# Substitutions in a nanobody against UPF0235 protein CMO62_04275

The target was UPF0235 protein CMO62_04275, from Verrucomicrobiota.

Target sequence: MPKYVQETDQGVILAIRVQPRASRNEIIADLGDEQLKVRIAAPPTDSAANKALTKFIAKSLDVPPRSVSLIRGDKNRSKVLLIANTDAASVLAKIHK

Starting nanobody: QVQLVESGGGMVQPGGSLRLSCAASGFPFGDYAASWVRRAPGKGPEWVSTIVQDGSDTSYADSVKGRFTISRDNAKNTLYLQMNSLKPEDTALYYCATLNVEGGIVDEHWGQGTQVTVSS

Co-folded model of the target and the binder:
């Protein structure tokens, strides 16, 4: 299991490196273990990038948008999400589809 | 010593209200995201709601959205759940939980739970 996915009793932790101002939203299948690289088609403001990221991740994982919380990296391209009511296997399956 | 102590549970009629509290001690509560998780009789744990560290963002399970409100007071190291329009299916043991991730290391804490019973 890659380090960027961690299962907890409260949900799944997903560690992400955001690339803003992309032409489209895209999860980059990552060869590294530490962070999942995600391209976001949003302006370079922290707020717009955060909203676009959480919405895109929720859609990509087929989870309700409100089950996705940004718990670290509000003003940082290295972000940590908590995704409630799911498990690591389900998250990984959706990331690698 | 880390502690999370829930209170405010009890018996209430359908349509009633309760407010749960969770008192945190022994760790820097304001650095942790906090959640309510419930366990109904004969069921596994069900996530109810999460609030981020500074309280600026909240999330809810579909089954409680619009009826429950999570809040926190970091000055008092306390997490709250306001439960309105209670239904029999809300009957459960309600747990307070906290989570922080720092340097890739996950740190979780759990309370012992407070019982909520909704019946006519």
């Amino acid at each position: 299991m890659p380090k960027y996915v961690q299962e907890t009793d409260q949900g799944v932790i997903l560690a992400i490196r955001v690339q803003p101002r992309a032409s489209r939203n895209e999860i980059i299948a990552d060869l590294g273990d530490e962070q999942l690289k995600v391209r976001i088609a949003a302006p370079p403001t922290d707020s717009a990038a955060n909203k676009a990221l959480t919405k895109f991740i929720a859609k990509s994982l087929d989870v309700p948008p409100r089950s996705v919380s940004l718990i670290r990296g509000d003003k940082n391209r290295s972000k940590v999400l908590l995704i409630a009511n799911t498990d690591a296997a389900s998250v990984l399956a959706k990331i690698h589809k | 010593q880390v502690q999370l102590v829930e209170s405010g549970g009890g018996m209430v009629q359908p349509g009633g209200s309760l407010r749960l509290s969770c008192a945190a001690s022994g760790f820097p509560f304001g650095d942790y995201a906090a959640s309510w998780v419930r366990r109904a009789p004969g069921k596994g744990p069900e996530w109810v709601s999460t609030i981020v560290q500074d309280g600026s963002d909240t999330s809810y399970a579909d089954s409680v959205k619009g009826r429950f409100t999570i809040s926190r007071d970091n000055a008092k190291n306390t997490l709250y759940l306001q439960m309105n329009s209670l239904k029999p299916e809300d009957t459960a043991l309600y747990y307070c939980a906290t989570l922080n991730v720092e340097g890739g290391i996950v740190d979780e804490h759990w309370g012992q739970g407070t019982q909520v019973t909704v019946s006519s």

All structures and binding effects described here were computed, not measured.

## Trial 1: Ser35Asn

Ser35Asn was predicted to strengthen binding and entered the baseline. The serine, in the nanobody's CDR1, had only grazed target Gln10. Asparagine made a hydrogen bond to it, probably because its amide reached farther than the hydroxyl.

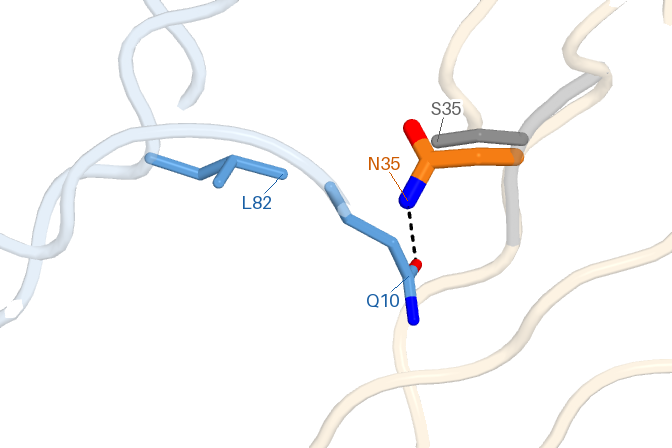
Ser35Asn near target Gln10 and Leu82, with the old side chain gray, the new one orange and target residues blue. The close-ups each come from a single predicted structure, whose polar contacts are dashed; the discussion ignores those that don't recur across predictions.

## Trial 2: Asn35His + Ala97Arg

Asn35His + Ala97Arg had a strongly negative predicted effect and was discarded. Asn35 had hydrogen-bonded to target Gln10, and Ala97 in CDR3 had packed against that same residue. Two larger side chains may have crowded it, but the variant could not be placed reliably.

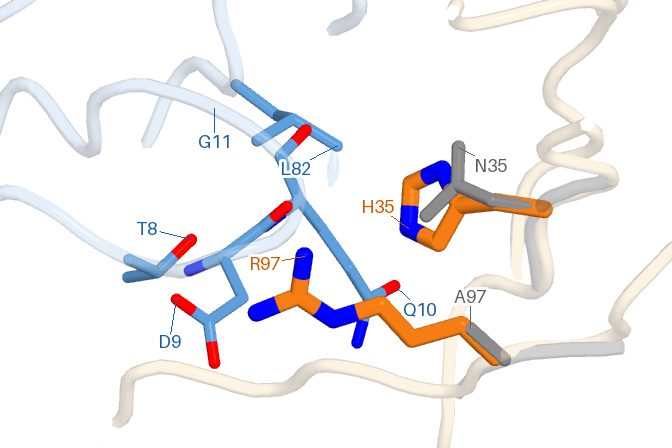
Asn35His + Ala97Arg overlaid on the baseline pose, near target Asp9, Gln10 and Leu82.

## Trial 3: Asn35Ser + Val106Ile

Asn35Ser + Val106Ile was expected to reduce affinity sharply, so the baseline stood. Returning to serine gave up the hydrogen bond to target Gln10, while isoleucine in CDR3 lay against target Gln6 and Thr8 as valine had. The lost bond probably contributed, though the extra bulk may also have had a cost.

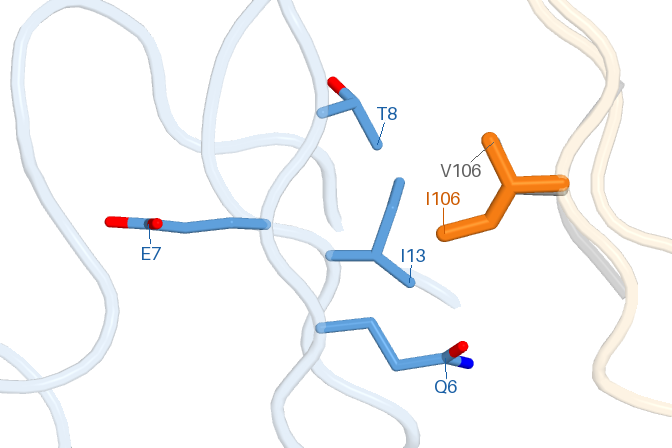
Val106Ile beside target Gln6, Thr8 and Ile13.

## Trial 4: Asn35Asp + Glu108His

Predicted to be highly deleterious, Asn35Asp + Glu108His was dropped. Both original side chains had hydrogen-bonded to target Gln10. Glu108, in CDR3, had also packed against target Thr8 and bonded to the backbone of Asp9 and Gln10, despite sharing Asp9's charge. No dependable model emerged to show which substitution mattered more.

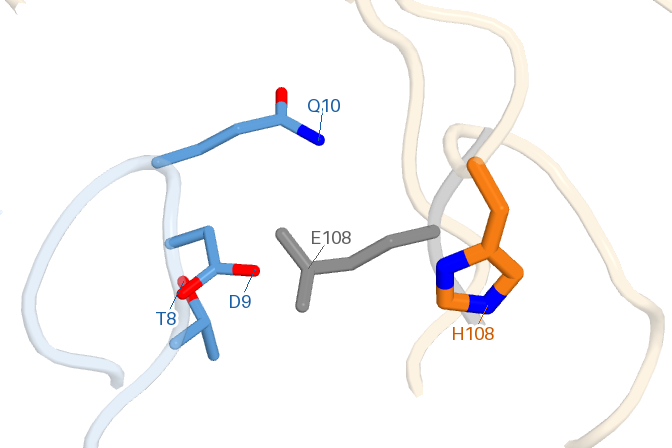
Glu108His overlaid on the baseline pose, beside target Thr8, Asp9 and Gln10.

## Trial 5: Thr98Ile + Glu108Ser

Thr98Ile + Glu108Ser was predicted to weaken binding greatly and was not kept. Thr98 in CDR3 had held target Gln10 through a backbone hydrogen bond. Serine was probably too short to reproduce Glu108's bonds to that target loop, but the variant's placement was uncertain.

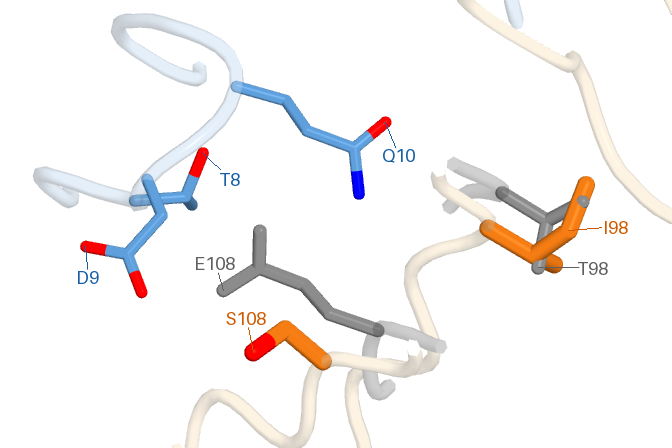
Thr98Ile + Glu108Ser overlaid on the baseline pose, near target Thr8, Asp9 and Gln10.

## Trial 6: Gln53Pro + Glu102Val

Gln53Pro + Glu102Val was expected to enhance affinity, and both were carried forward. In CDR2, proline traded a hydrogen bond to the backbone of target Ile71 for packing against that residue, plausibly a good match for its nonpolar ring. In CDR3, Glu102 had rested against target Arg72, which valine hardly reached. Neither substitution was tested alone.

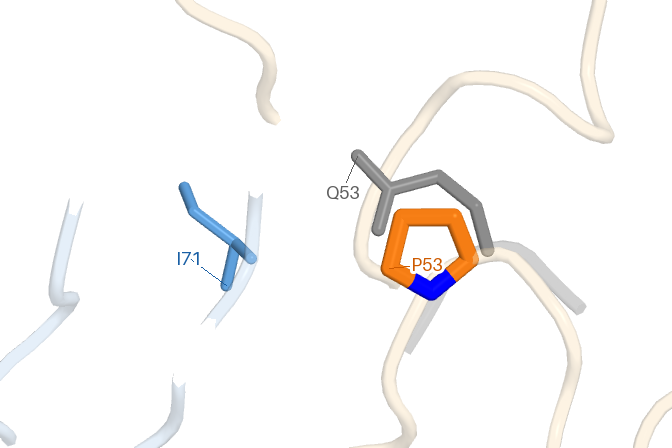
Gln53Pro beside target Ile71.

## Trial 7: Ser59Glu

The predicted effect of Ser59Glu was strongly negative, and serine stayed. This CDR2 residue had packed against target Arg66 and hydrogen-bonded to its backbone. Glutamate might seem a natural partner for arginine, yet it gave no reliable complex. Perhaps the loss of a hydrogen-bond donor outweighed any charge attraction.

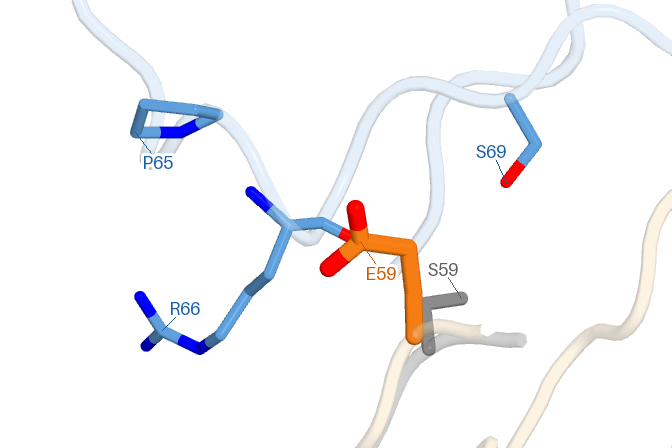
Ser59Glu near target Pro65, Arg66 and Ser69.

## Trial 8: Leu99Ile + Gly104His

Leu99Ile + Gly104His, both in CDR3, was predicted to be beneficial and became the baseline. Isoleucine kept leucine's contacts with target Thr8, Gln10 and Ile13 and added Leu82, suggesting a closer fit to the hydrophobic strand surface. Histidine retained glycine's backbone hydrogen bond to target Gln6. It also packed against target Lys3 and Glu34, bonding to both backbones and the Glu34 side chain. Either substitution could have supplied the gain.

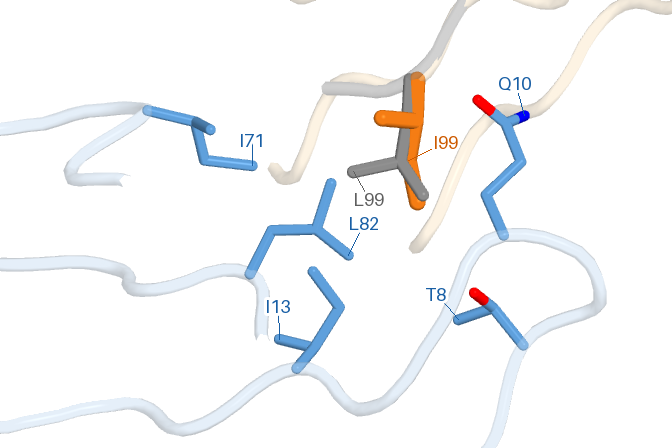
Leu99Ile among target Thr8, Gln10, Ile13 and Leu82.

## Trial 9: Ser59Arg

Ser59Arg was predicted to be roughly neutral and was not adopted. Arginine still lay against target Arg66, but its hydrogen bond went to the backbone of target Val68. Together with the glutamate result, this suggested that donating a bond to the backbone mattered more here than complementing Arg66's charge.

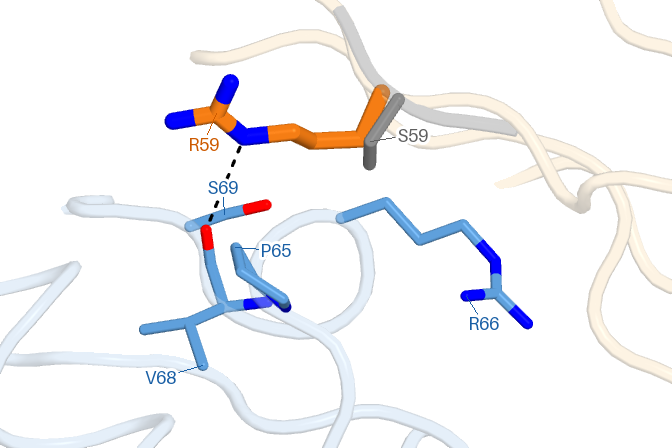
Ser59Arg near target Arg66 and Val68.

## Trial 10: Thr98Pro + Asn100Ile

Thr98Pro + Asn100Ile was expected to reduce affinity greatly and was set aside. Asn100, in CDR3, had by now only a glancing contact with target Arg72. Proline lacks an amide hydrogen and restricts the backbone, so it may have disrupted Thr98's bond to target Gln10, although no trustworthy pose was available to check.

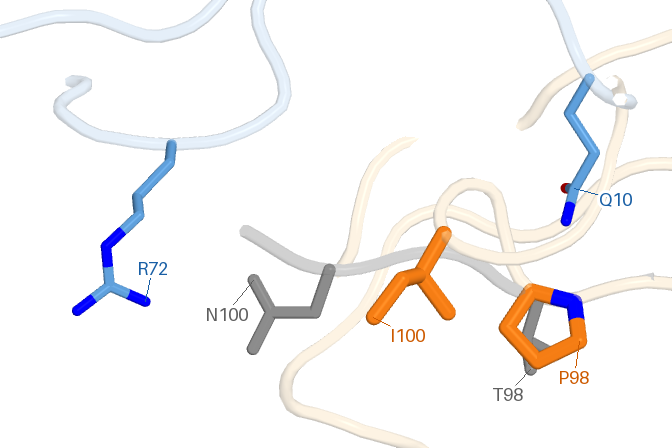
Thr98Pro + Asn100Ile overlaid on the baseline pose, near target Gln10 and Arg72.

## Trial 11: Thr98Asp + Asn100Thr

Thr98Asp + Asn100Thr was predicted to be strongly deleterious, leaving the baseline unchanged. The variant could not be positioned with confidence. Aspartate could in principle have kept the backbone bond to target Gln10, and Asn100 had little contact to lose, so the old contacts did not explain the result.

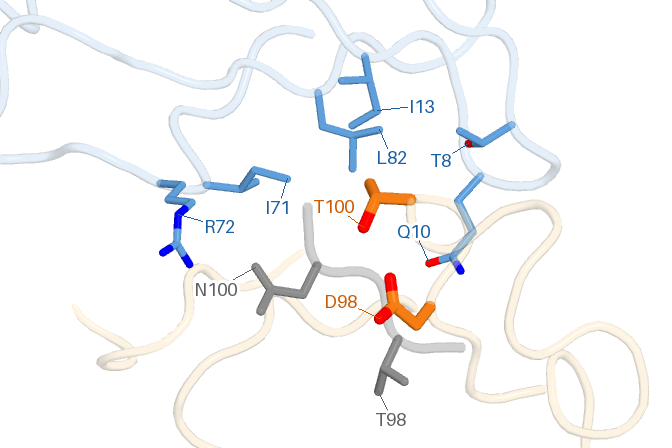
Thr98Asp + Asn100Thr overlaid on the baseline pose, near target Gln10, Ile13 and Arg72.

## Trial 12: Asn100Lys + Val106Thr

Asn100Lys + Val106Thr was predicted to weaken binding severely and was rejected. Lysine found no stable partner, and threonine replaced valine's packing against target Gln6 and Thr8 with a hydrogen bond to Gln6. Elsewhere, the nanobody lost Ser59's packing against target Arg66, Val101's backbone bond to target Arg72 and His104's bond to the backbone of target Lys3, suggesting a wider loosening.

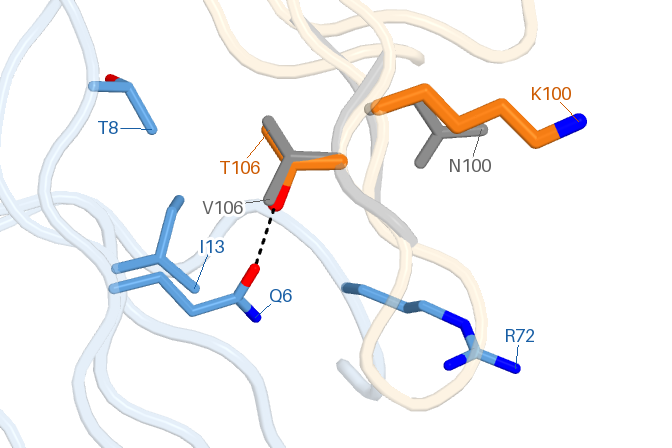
Asn100Lys + Val106Thr near target Gln6, Thr8 and Arg72.

## Trial 13: His104Asn

His104Asn was expected to leave affinity about the same, and histidine was retained. Asparagine kept the backbone bond to target Gln6 but none of the contacts with target Lys3 and Glu34, which therefore seemed dispensable. That hinted at Leu99Ile as the source of the gain in trial 8, although simply replacing Gly104 might also have helped.

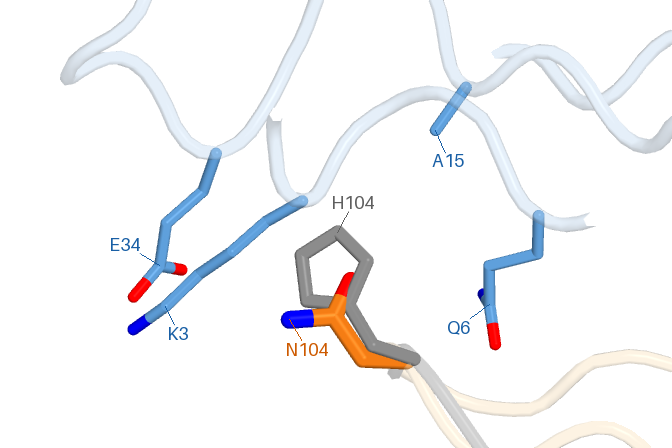
His104Asn near target Lys3, Gln6 and Glu34.

## Trial 14: Thr98Ile + Ile99Val

Thr98Ile + Ile99Val had a large negative predicted effect and went no further. Ile98 preserved the backbone bond to target Gln10, but the shorter Val99 reached only target Ile13. Nanobody Trp47, Pro53 and His104 lost contacts with target Asn85, Ile71 and Lys3, respectively, while nanobody Pro45 gained target Asp9 and Val106 gained target Ile13. Poorer filling at position 99 was a plausible cause, though losing Thr98 may have mattered too.

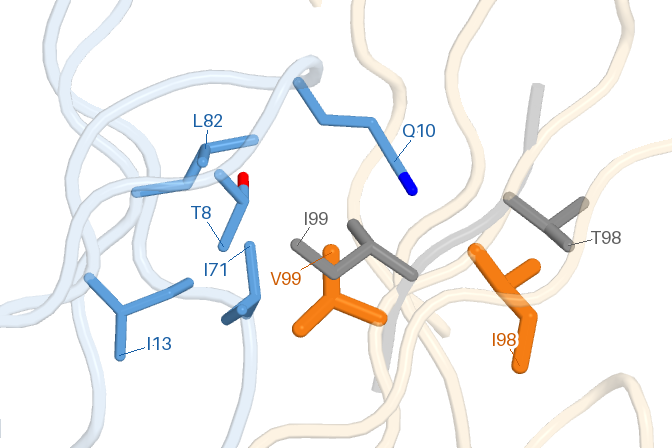
Thr98Ile + Ile99Val near target Thr8, Gln10, Ile13 and Leu82.

## Trial 15: Ala33Trp + Thr98Asn

Much weaker binding was predicted for Ala33Trp + Thr98Asn, and neither was kept. Ala33 in CDR1 had sat against target Ile71, where tryptophan may have been too large. Without a credible pose, that could not be separated from disturbing Thr98 and its backbone bond to target Gln10.

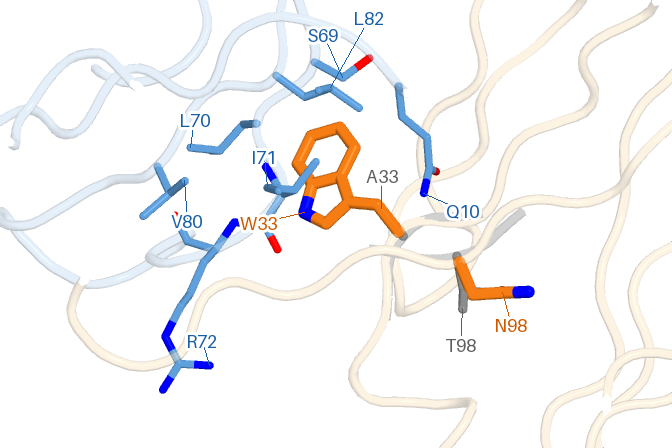
Ala33Trp + Thr98Asn overlaid on the baseline pose, near target Gln10, Ile71 and Leu82.

## Trial 16: Asn35Tyr + Glu108Leu

Asn35Tyr + Glu108Leu was expected to lower affinity steeply, so the baseline held. Both original residues had hydrogen-bonded to target Gln10. Leucine's side chain cannot make such bonds and tyrosine is far bulkier than asparagine, so this polar network probably suffered, though the new geometry was unresolved.

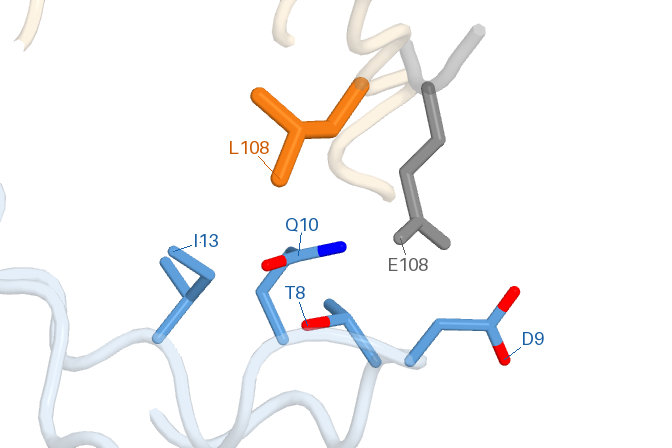
Glu108Leu beside target Thr8, Asp9 and Gln10.

## Trial 17: Ala33Met

Ala33Met was predicted to weaken binding, and alanine remained. Methionine kept the contact with target Ile71 and extended to target Ser69 and Leu82, but nanobody Val106 lost its packing against target Gln6. Added bulk here may have compromised the fit elsewhere.

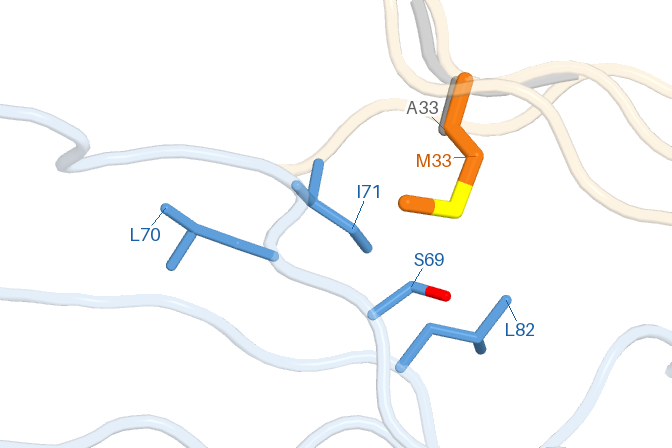
Ala33Met near target Ser69, Ile71 and Leu82.

## Trial 18: Val106Thr

On its own, Val106Thr was predicted to be highly deleterious and was discarded. Packing against target Gln6 and Thr8 again gave way to a hydrogen bond with Gln6, and nanobody Glu108 lost its bond to the backbone of target Gln10. Threonine is close to valine in shape, so the site appeared to prefer a methyl to a hydroxyl. This substitution could have sufficed for the loss in trial 12.

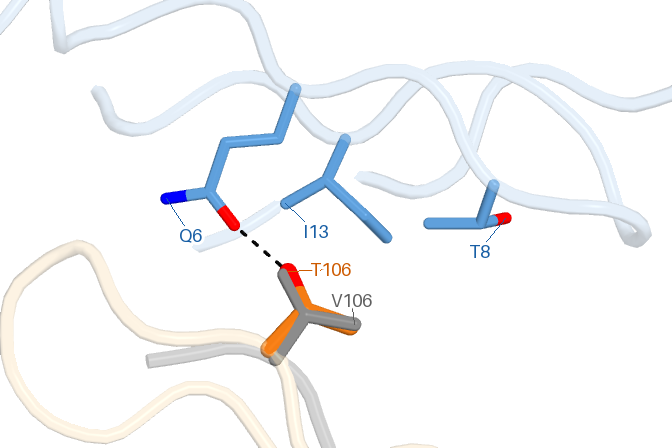
Val106Thr beside target Gln6, Thr8 and Ile13.

## Trial 19: Val106Ser

For Val106Ser the predicted effect was strongly negative, and valine was kept. Serine made no lasting target contact and the nanobody shifted, losing Trp47's packing against target Asn85 and His104's bond to the backbone of target Lys3. Valine's packing against target Gln6 and Thr8 had probably helped seat the whole binder.

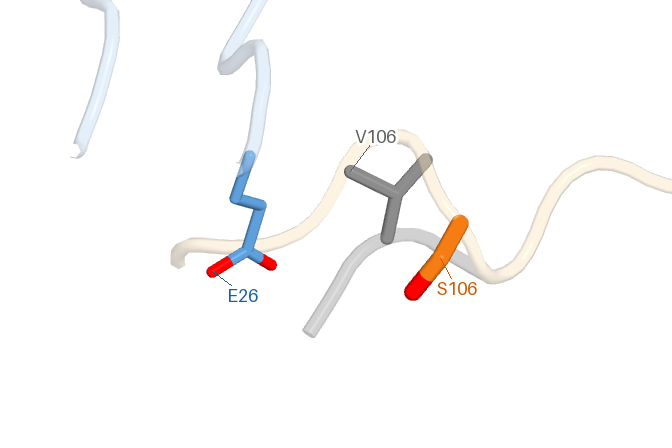
Val106Ser with target Glu26, the old binder overlaid on the new pose.

## The final design

The best design was the baseline set in trial 8, carrying Ser35Asn + Gln53Pro + Leu99Ile + Glu102Val + Gly104His. It was predicted to bind far more strongly than the starting nanobody, and its interface was modelled with confidence.

Final nanobody: QVQLVESGGGMVQPGGSLRLSCAASGFPFGDYAANWVRRAPGKGPEWVSTIVPDGSDTSYADSVKGRFTISRDNAKNTLYLQMNSLKPEDTALYYCATINVVGHIVDEHWGQGTQVTVSS

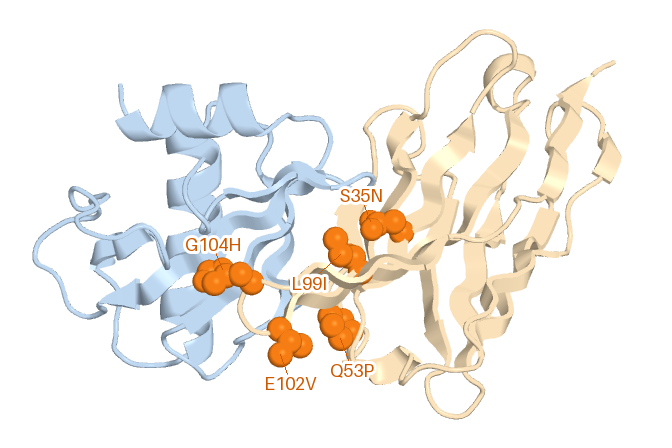
The final complex, with the target pale blue, the binder pale orange and side chains that differ from the start as orange spheres.

## What this target wants from a binder

The predictions favored a polar network around the target's Asp9 and Gln10, formed by the binder's Asn35, Glu108 and Thr98 backbone, with Ala97 and Trp110 packed alongside. Every variant replacing Asn35, Thr98 or Glu108 fared much worse, although each carried a second substitution.

Against the target's strands, they favored compact nonpolar side chains: binder Ile99 on target Ile13 and Leu82, binder Val101 on target Ile13 and Val80, binder Val106 on target Gln6 and Thr8, and binder Ala33 and Pro53 on target Ile71. Binder position 59 accepted serine or arginine, both hydrogen-bond donors, and position 104 accepted histidine or asparagine.

The clearest things to avoid, judging from single substitutions in the binder, were a small polar residue at 106, glutamate at 59 and added bulk at 33. A new hydrogen bond or broader contact did not improve predicted binding when it came at the expense of Val106's packing.